# Redesigning a minibinder for RadC, step by step

The target is the DNA repair protein RadC from Pseudomonadota.

Target sequence: MSASNKVADTTPSALAQYASIQDDPLIREAIRLLEKRIFKRGTKLSGPDGARDYLRLKLAGEALEVFAVLFLDTKHHVIAYEPMFHGTIDGASVYPRAVLKRAIEHNCSAVIFAHNHPSGTTKPSHADKEITSRLKSVLELVDVRVLDHFIVGKGTPFSFAETGLL

Starting minibinder: MRLRLISAAPVSSPRAAIADLERRARRGDHLEKLGESGEDAAAFQDSRTKRLYVVKGGRLRVAAFV

A model of the two together, with the target as the first chain:
């Protein structure tokens, strides 16, 4: 595992203990700035750009596939970001009942999905499309709208909504 | 695989409807509580049929995968 926290370039004590990716000072600052924009009064996740940038940074550097959910309130402010499934992401590894449980417990009104492809491809697989459709159907039972699903790889994350897959 | 709504009926007491589902879950091994919010929203799943039972917004919805 790479300690990419620049042990030679940073304060040696805490970072020399192999800080996690979340402890990278540059990544933390970028996340902080994006969260500030996302939670700004009068600024809402009404389009893909703010969520895309945030999810790209949250999923940057993940060595394995991670499927994450961004839970949103009625004003489309972020309630929570949850990395929910890890490892190879396919139809058998994503559990709609787990997503339904968290959506109910957050009392959210909308969600955005994201997962990364460590290979770098942003192209959706057949399984990605099936997972998205299945989750959308389940969340409709609790009146939760799926706003988008982003696939994070090299370059600009792929958006299901912008390409008509939602 | 699609989710099809079987029924959506108003409930006069969401709390009572949830309590009834909780009693069924305790008595039967097939109904599992998935989660809840406050006293007026909850979801359950029948582990054999995979049917979902959702109390929310003053209604009980039942759905099945087809």
């Amino acid at each position: 595992m790479s300690a990419s926290n620049k042990v030679a370039d940073t304060t040696p004590s805490a970072l020399a203990q192999y800080a996690s990716i979340q402890d990278d000072p540059l990544i933390r600052e970028a996340i902080r700035l994006l969260e500030k924009r996302i939670f700004k009064r009068g600024t809402k996740l009404s389009g893909p750009d703010g969520a895309r940038d945030y999810l790209r940074l949250k999923l940057a550097g993940e060595a394995l596939e991670v499927f994450a959910v961004l839970f949103l309130d009625t004003k489309h402010h972020v309630i929570a970001y949850e990395p929910m499934f890890h490892g190879t992401i396919d139809g058998a590894s994503v559990y709609p009942r787990a997503v339904l449980k968290r959506a109910i417990e957050h009392n959210c009104s909308a969600v955005i999905f994201a997962h990364n492809h460590p290979s770098g491809t942003t192209k959706p697989s057949h399984a990605d499309k099936e997972i998205t459709s299945r989750l959308k159907s389940v969340l409709e039972l609790v009146d939760v709208r799926v706003l988008d699903h982003f696939i994070v790889g090299k370059g600009t994350p792929f958006s299901f909504a912008e390409t008509g897959l939602l | 695989m699609r989710l099809r709504l079987i029924s959506a009926a108003p409930v006069s007491s969401p709390r009572a409807a949830i309590a009834d589902l909780e009693r069924r879950a305790r008595r039967g091994d097939h109904l599992e509580k998935l989660g809840e919010s406050g006293e007026d929203a909850a979801a359950f799943q029948d582990s054999r049929t995979k049917r979902l039972y959702v109390v929310k917004g003053g209604r009980l919805r039942v759905a099945a995968f087809v």

All structures and effects on binding described here are computed rather than measured, and reflect how a structure prediction model judges the interface.

## Step 1: G35→A + E36→T + A43→M

Binder positions 35 and 36 lie on strand 2, and 43 on strand 3. Their original contacts are unknown, because the starting design cannot be placed reliably on RadC.

The result is a large predicted gain, and this design becomes the baseline. A35 sits against RadC's K101, I104 and E105, M43 covers L100, K101 and I104, and T36 only grazes the same helix. The added nonpolar surface probably helps bury the target's I104, though no substitution can be credited alone.

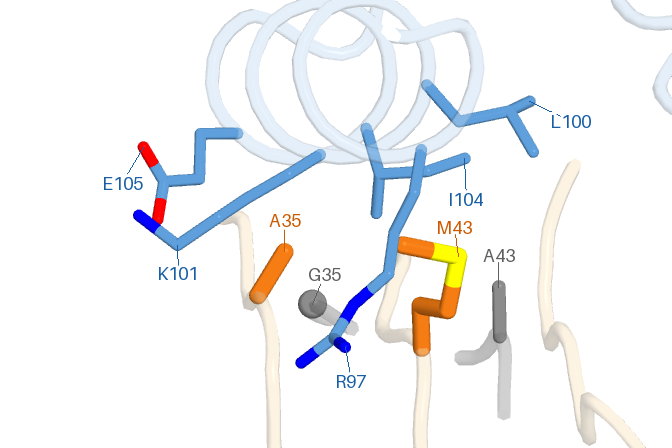
A43→M and G35→A near RadC's L100, K101, I104 and E105, with old side chains in gray, new ones in orange and target residues in blue. Each close-up shows one of several predicted models, with close polar atoms joined by dashes; the text counts only contacts that most of the models share.

## Step 2: R4→I + A42→T + R61→W

The binder's R4 (strand 1) brushes RadC's L141, and A42 (strand 3) brushes I104. R61 (strand 5) forms a salt bridge with the target's D143, touches V142 and hydrogen-bonds to the L141 backbone.

A large predicted loss follows, leaving no dependable binding mode. Tryptophan may be too bulky here, but either companion could be responsible.

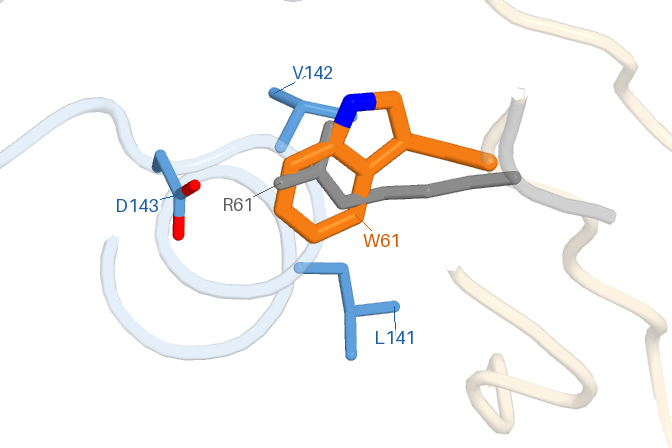
R61→W overlaid on the baseline pose, beside RadC's L141, V142 and D143.

## Step 3: K56→R

On binder strand 4, K56 leans on RadC's I104 and donates a hydrogen bond to the C108 backbone.

The swap gives a predicted loss. Arginine keeps that bond and adds another to the target's V142 backbone, but both it and M43 lose contact with I104, while the binder's A41 leaves N107. The larger charged head seems to gain its bond at the expense of nearby packing.

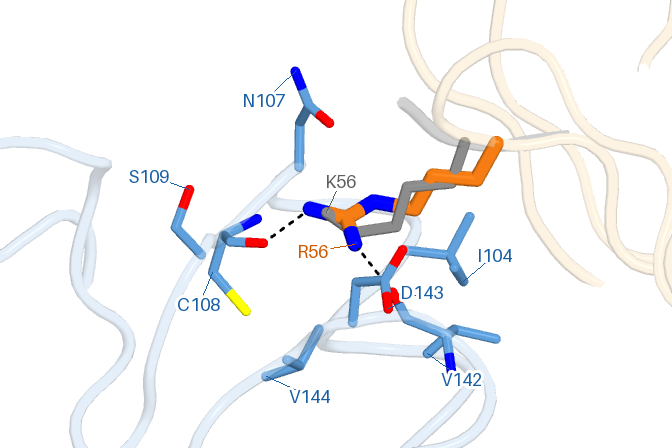
K56→R among RadC's I104, N107, C108 and V142.

## Step 4: M1→I + S37→D + R61→N

The binder's M1, in a loop, skims RadC's R134. S37 (strand 2) touches the target's E105 and hydrogen-bonds to its backbone, while R61 engages L141 through D143.

This is a large predicted loss, with no trustworthy placement. One plausible cause is that a charged aspartate side chain cannot donate a hydrogen bond as serine does.

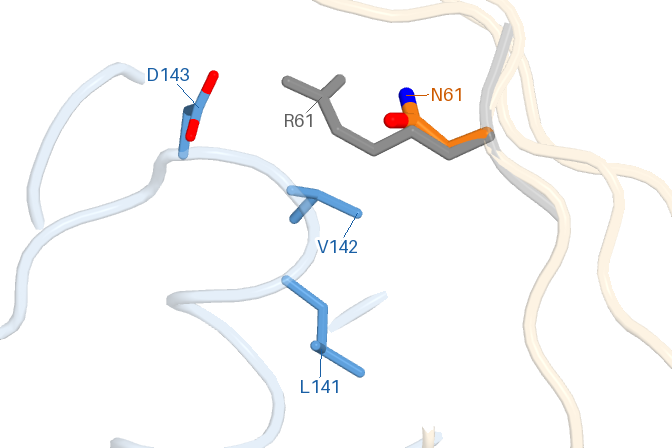
R61→N overlaid on the baseline pose, near RadC's L141, V142 and D143.

## Step 5: R61→V

A short, branched side chain replaces the binder arginine that contacts RadC's L141, V142 and D143.

It brings a predicted gain, and V61 joins the baseline. Valine gives up the salt bridge and hydrogen bond and only grazes the target's L141, so contacts do not explain the improvement. Its preference for β-strands might steady the binder's sheet.

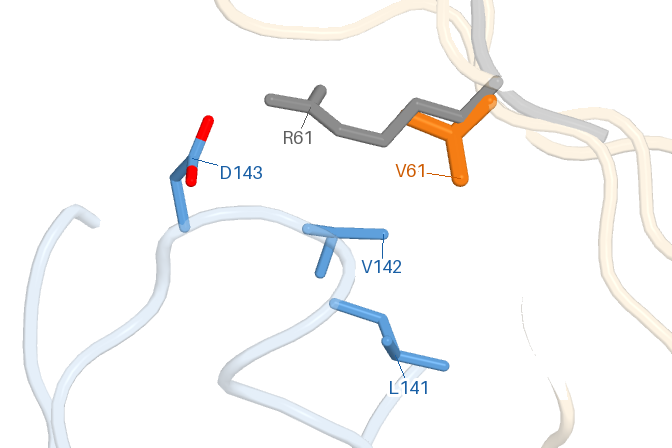
R61→V beside RadC's L141, V142 and D143.

## Step 6: L34→E + A41→T + V61→I

The binder's L34 (strand 2) rests on RadC's R97, A41 (strand 3) meets N107, and V61 lightly touches L141.

Predicted binding is essentially unchanged, so the baseline stays. E34 forms salt bridges with the target's R97 and K101, T41 still meets N107, and I61 reaches V142. Meanwhile, the binder's V54 and K56 lose their hold on I104, which may cancel the benefit.

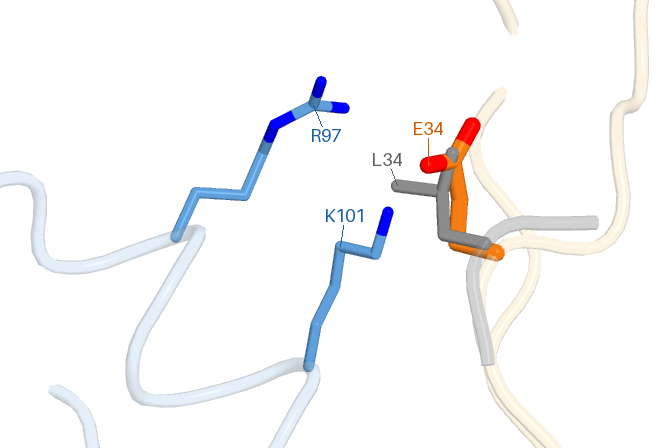
L34→E with RadC's R97 and K101.

## Step 7: A35→Q + K56→T + R59→Q

The binder's A35 nestles against RadC's K101, I104 and E105. K56 now touches the target's I104 and V144 and hydrogen-bonds to N107 and the C108 backbone. R59 (strand 5) pairs with the target's D143.

The predicted loss is large, and the binder no longer docks convincingly. Glutamine may crowd the helix, and threonine is probably too short to reach lysine's partners.

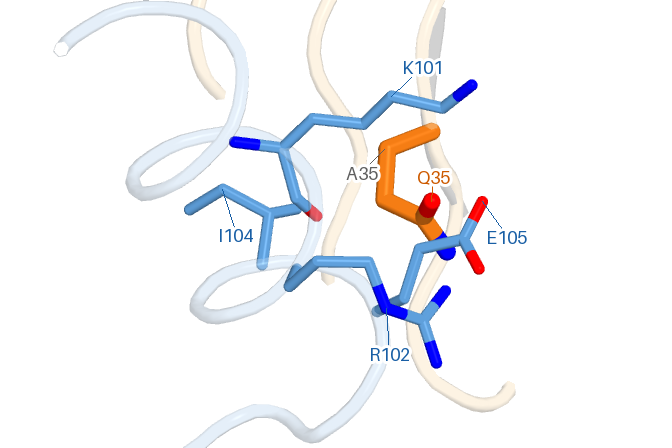
A35→Q overlaid on the baseline pose, near RadC's K101, I104 and E105.

## Step 8: T36→E

Binder position 36, where threonine just reaches RadC's E105, returns to its starting glutamate.

The prediction holds level, and T36 stays. E36 hydrogen-bonds to the target's E105 through its own backbone, which requires no particular side chain. This suggests that the first step owes more to A35, M43 or both.

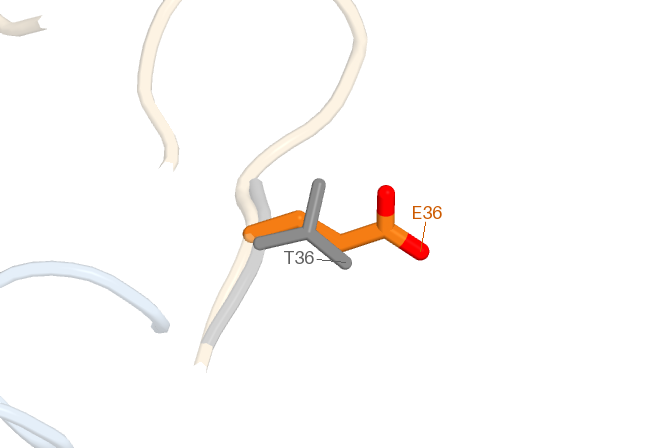
T36→E, with no target residue close enough to be drawn.

## Step 9: T36→E + S37→A

Both binder residues meet RadC's E105: T36 faintly, and S37 through close contact and a hydrogen bond to its backbone.

There is no clear predicted gain or loss, and neither substitution is kept. E36 skims the target's I104 and E105, while A37 settles against N107. Serine's hydrogen bond appears dispensable when the replacement is small and uncharged.

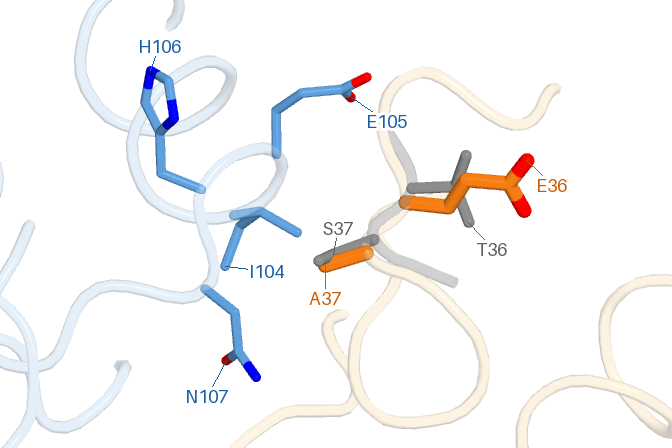
S37→A and T36→E beside RadC's I104, E105, H106 and N107.

## Step 10: A35→G + S37→D

Glycine removes the binder methyl group facing RadC's K101, I104 and E105, and aspartate replaces the serine bonded to the E105 backbone.

Together they cause a large predicted loss, and the binder's position becomes uncertain. Glycine may loosen the strand and leave a gap, while aspartate brings negative charge near the target's E105. Their effects cannot be separated here.

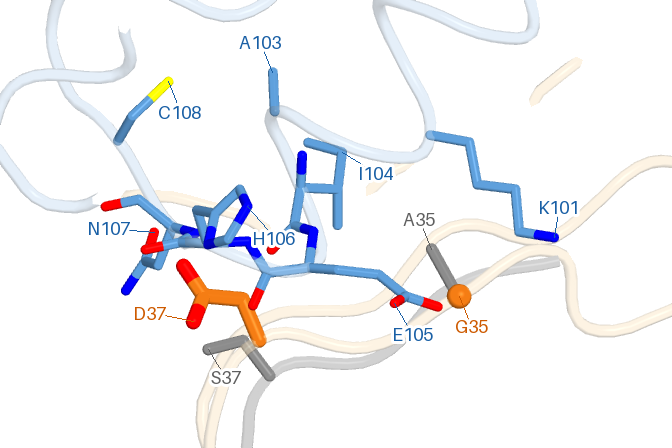
S37→D and A35→G overlaid on the baseline pose, near RadC's K101, I104, E105 and N107.

## Step 11: L5→F + L34→E

On binder strand 1, L5 makes glancing contact with RadC's L141, while L34 lies against the target's R97.

The pair is neutral in the prediction and is not carried forward. F5 meets L141 more fully, E34 forms a salt bridge with R97, and the binder's F65 picks up the target's L100. The contacts do not explain why these additions bring no benefit.

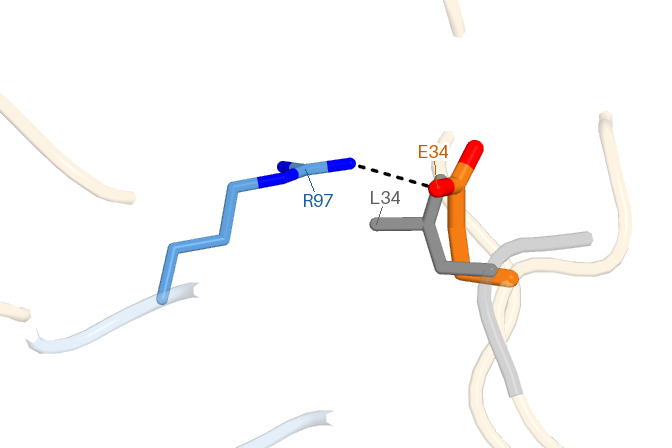
L34→E next to RadC's R97.

## Step 12: L5→K + Q45→E

Lysine replaces the binder leucine at the edge of RadC's L141. On strand 3, glutamate replaces Q45, which hydrogen-bonds to the target's R97.

A predicted gain carries both into the baseline. E45 turns the hydrogen bond into a salt bridge, K5 lies against L141, and the binder's F65 gains contact with the target's V138. Adding a complementary charge with little change in shape is an appealing explanation, but K5 may contribute too.

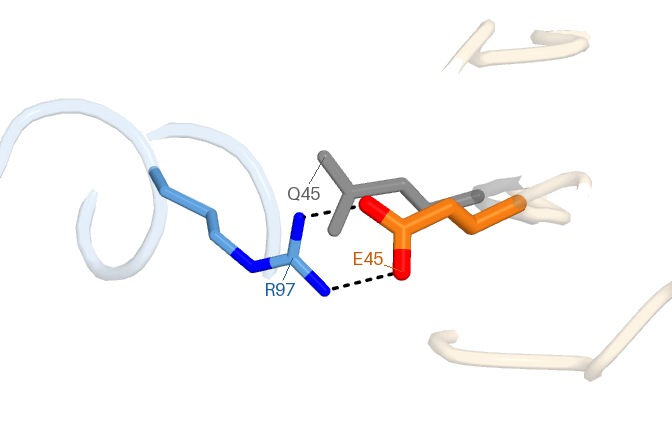
Q45→E next to RadC's R97.

## Step 13: R4→K

The binder's R4 has only marginal contact with RadC's L141, and lysine preserves its positive charge.

Predicted binding hardly moves, so R4 remains. Lysine touches L141 just as lightly, suggesting that this peripheral position has little reason to prefer either basic residue.

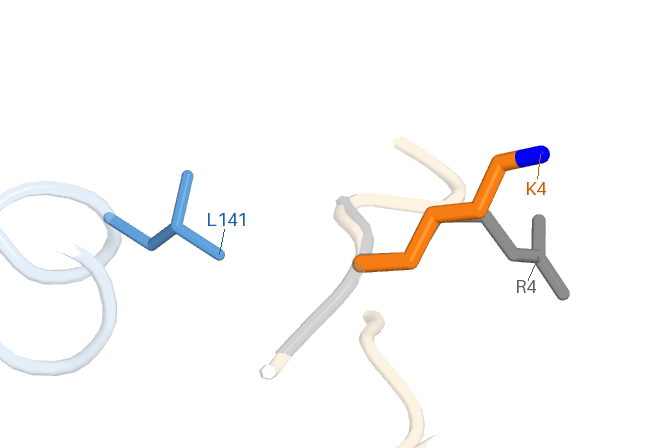
R4→K near RadC's L141.

## Step 14: S37→T + A42→L + F65→Y

The binder's S37 bonds to RadC's E105 backbone and touches N107, while A42 grazes I104. F65 (strand 5) fits against the target's P96, R97, L100 and V138.

The combination produces a large predicted loss and no credible complex. Tyrosine could push a hydroxyl into a mostly nonpolar patch, although extra bulk at 37 or 42 could also be responsible.

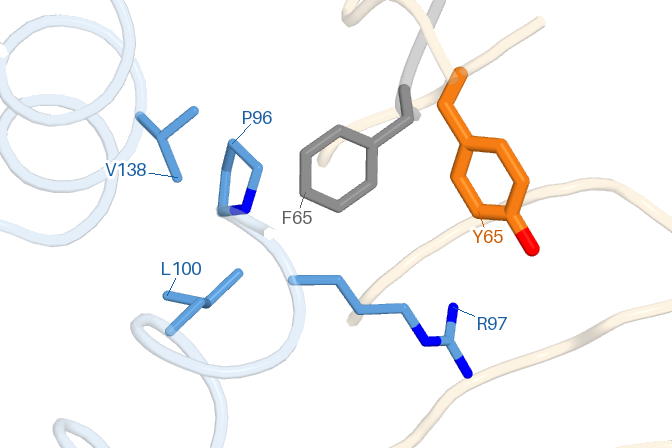
F65→Y overlaid on the baseline pose, among RadC's P96, R97, L100 and V138.

## Step 15: M1→R + K5→R + M43→R

Three binder residues become arginine: M1, which skims RadC's R134; K5, which rests on L141; and M43, which covers L100, K101 and I104.

The predicted loss is again large, with docking unresolved. R43 is the likeliest culprit, though it is not tested alone, because it would put positive charge against hydrophobic residues and beside the target's K101.

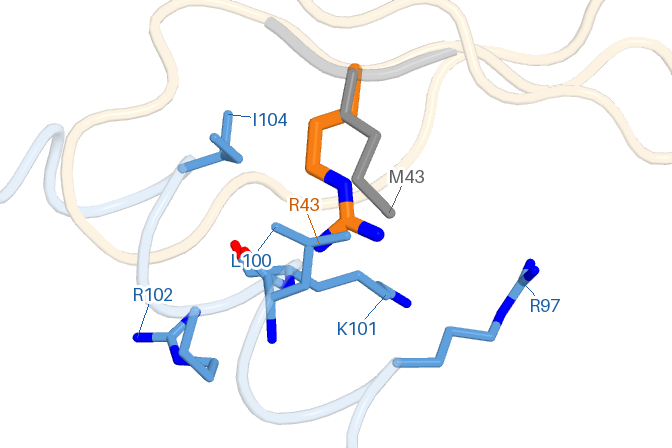
M43→R overlaid on the baseline pose, near RadC's R97, L100, K101 and I104.

## Step 16: K5→I + K56→R

The binder's K5 contacts RadC's L141. K56 lies against the target's I104 and V144, bonding to N107 and the C108 backbone.

This pair yields a large predicted loss. I5 still contacts L141, and R56 keeps I104 while bonding to the backbones of the target's C108, V142 and D143. However, the binder's S37 loses its bond to E105, and A41 again leaves N107. Arginine may be shifting the sheet, with I5 possibly adding to the cost.

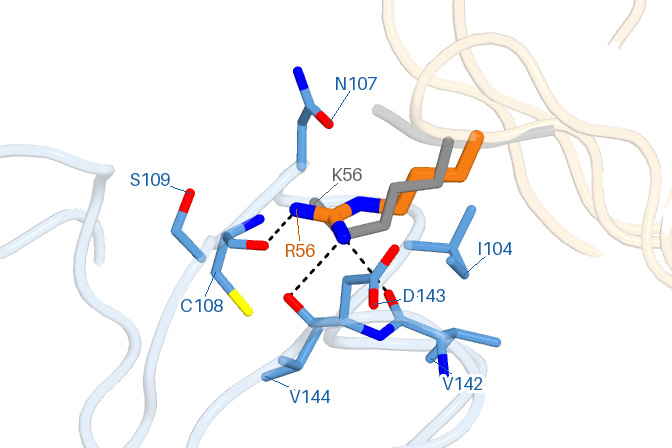
K56→R among RadC's I104, C108, V142, D143 and V144.

## Step 17: S37→A + K56→R

Both binder residues normally hydrogen-bond to RadC's backbone, S37 at E105 and K56 at C108, and both contact N107.

The outcome is a predicted loss. A37 touches the target's E105 and N107. R56 bonds to N107 and the backbones of C108, V142 and D143, but abandons I104 and V144. The binder's A41 and F65 also lose N107 and V138, respectively. Since A37 is tolerated in step 9, arginine again seems to trade useful packing for hydrogen bonds.

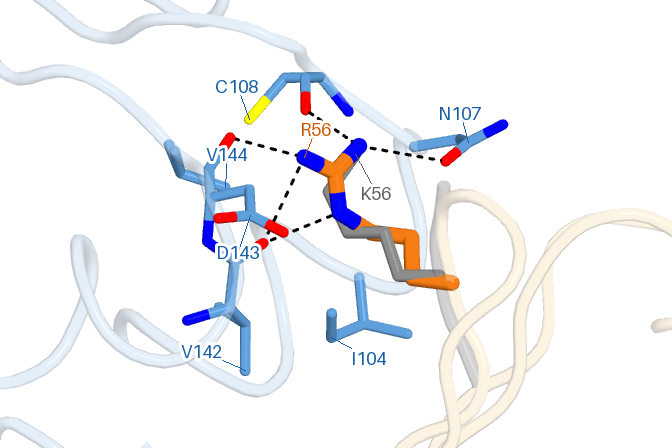
K56→R beside RadC's I104, N107, C108, V142 and D143.

## Step 18: V54→F + R59→G

On binder strand 4, V54 contacts RadC's I104 and V142, while R59 supplies the salt bridge to the target's D143.

The prediction comes out about even, leaving the baseline in place. F54 keeps valine's partners and adds the target's L100, whereas G59 makes no lasting contact. Elsewhere, the binder's S37 and K56 gain packing with E105 and V142, and F65 loses V138. Broader hydrophobic coverage may offset the missing salt bridge, or neither change may matter much.

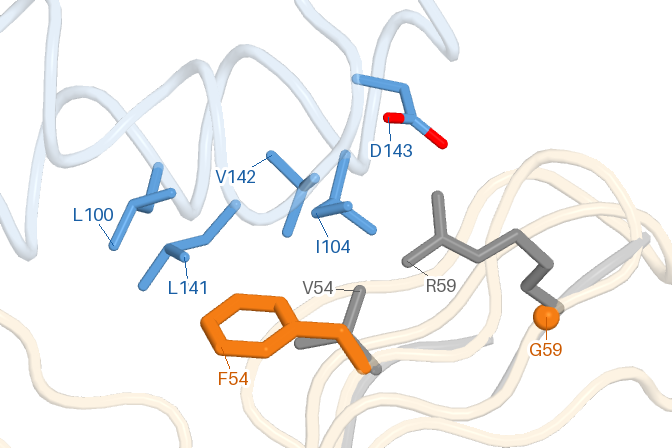
V54→F and R59→G near RadC's L100, I104, V142 and D143.

## Step 19: A42→W + R59→H

Tryptophan replaces the binder alanine at the fringe of RadC's I104, and histidine replaces the arginine paired with the target's D143.

A large predicted loss results, with no reliable docking. Step 18 suggests that the salt bridge can be spared, so suspicion falls on tryptophan's bulk, although histidine is not cleared.

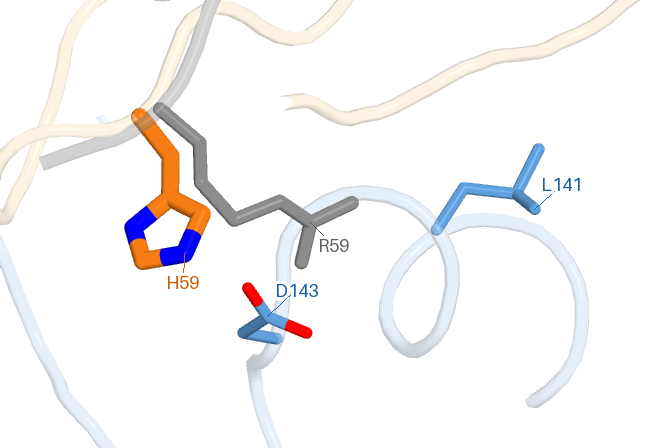
R59→H overlaid on the baseline pose, near RadC's L141 and D143.

## The final design and what RadC wants

The best design comes from step 12. It carries L5→K + G35→A + E36→T + A43→M + Q45→E + R61→V and shows a large predicted gain over the start, with a confidently modelled interface.

Final sequence: MRLRKISAAPVSSPRAAIADLERRARRGDHLEKLATSGEDAAMFEDSRTKRLYVVKGGRLVVAAFV

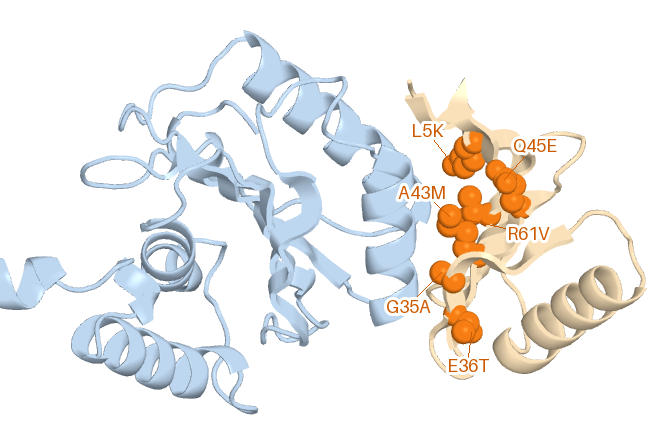
The final complex, with RadC in pale blue, the binder in pale orange and side chains that differ from the start as orange spheres.

The predictions favor a sheet that lays nonpolar side chains over RadC's L100, I104, V138, L141 and V142. On the binder, that means a small A35 and a flexible, hydrophobic M43 around the target's I104, valine or perhaps phenylalanine at 54, and F65 against the patch by P96. The binder's L3 and K5 cover the target's L141.

Around this core, the predictions favor lysine at binder position 56, where it combines packing with hydrogen bonds to the target's N107 and C108. Small serine or alanine suits 37, and valine is preferred over arginine at 61. The binder's E45 and R59 complement RadC's R97 and D143, though the latter pairing appears optional.

The clearest thing to avoid is arginine at binder position 56, which accompanies a predicted loss every time despite its extra bonds to the target's backbone. Aspartate at 37, glycine or glutamine at 35, larger residues at 42, arginine at 43 and tyrosine at 65 also look unfavorable, but that evidence comes only from combined substitutions.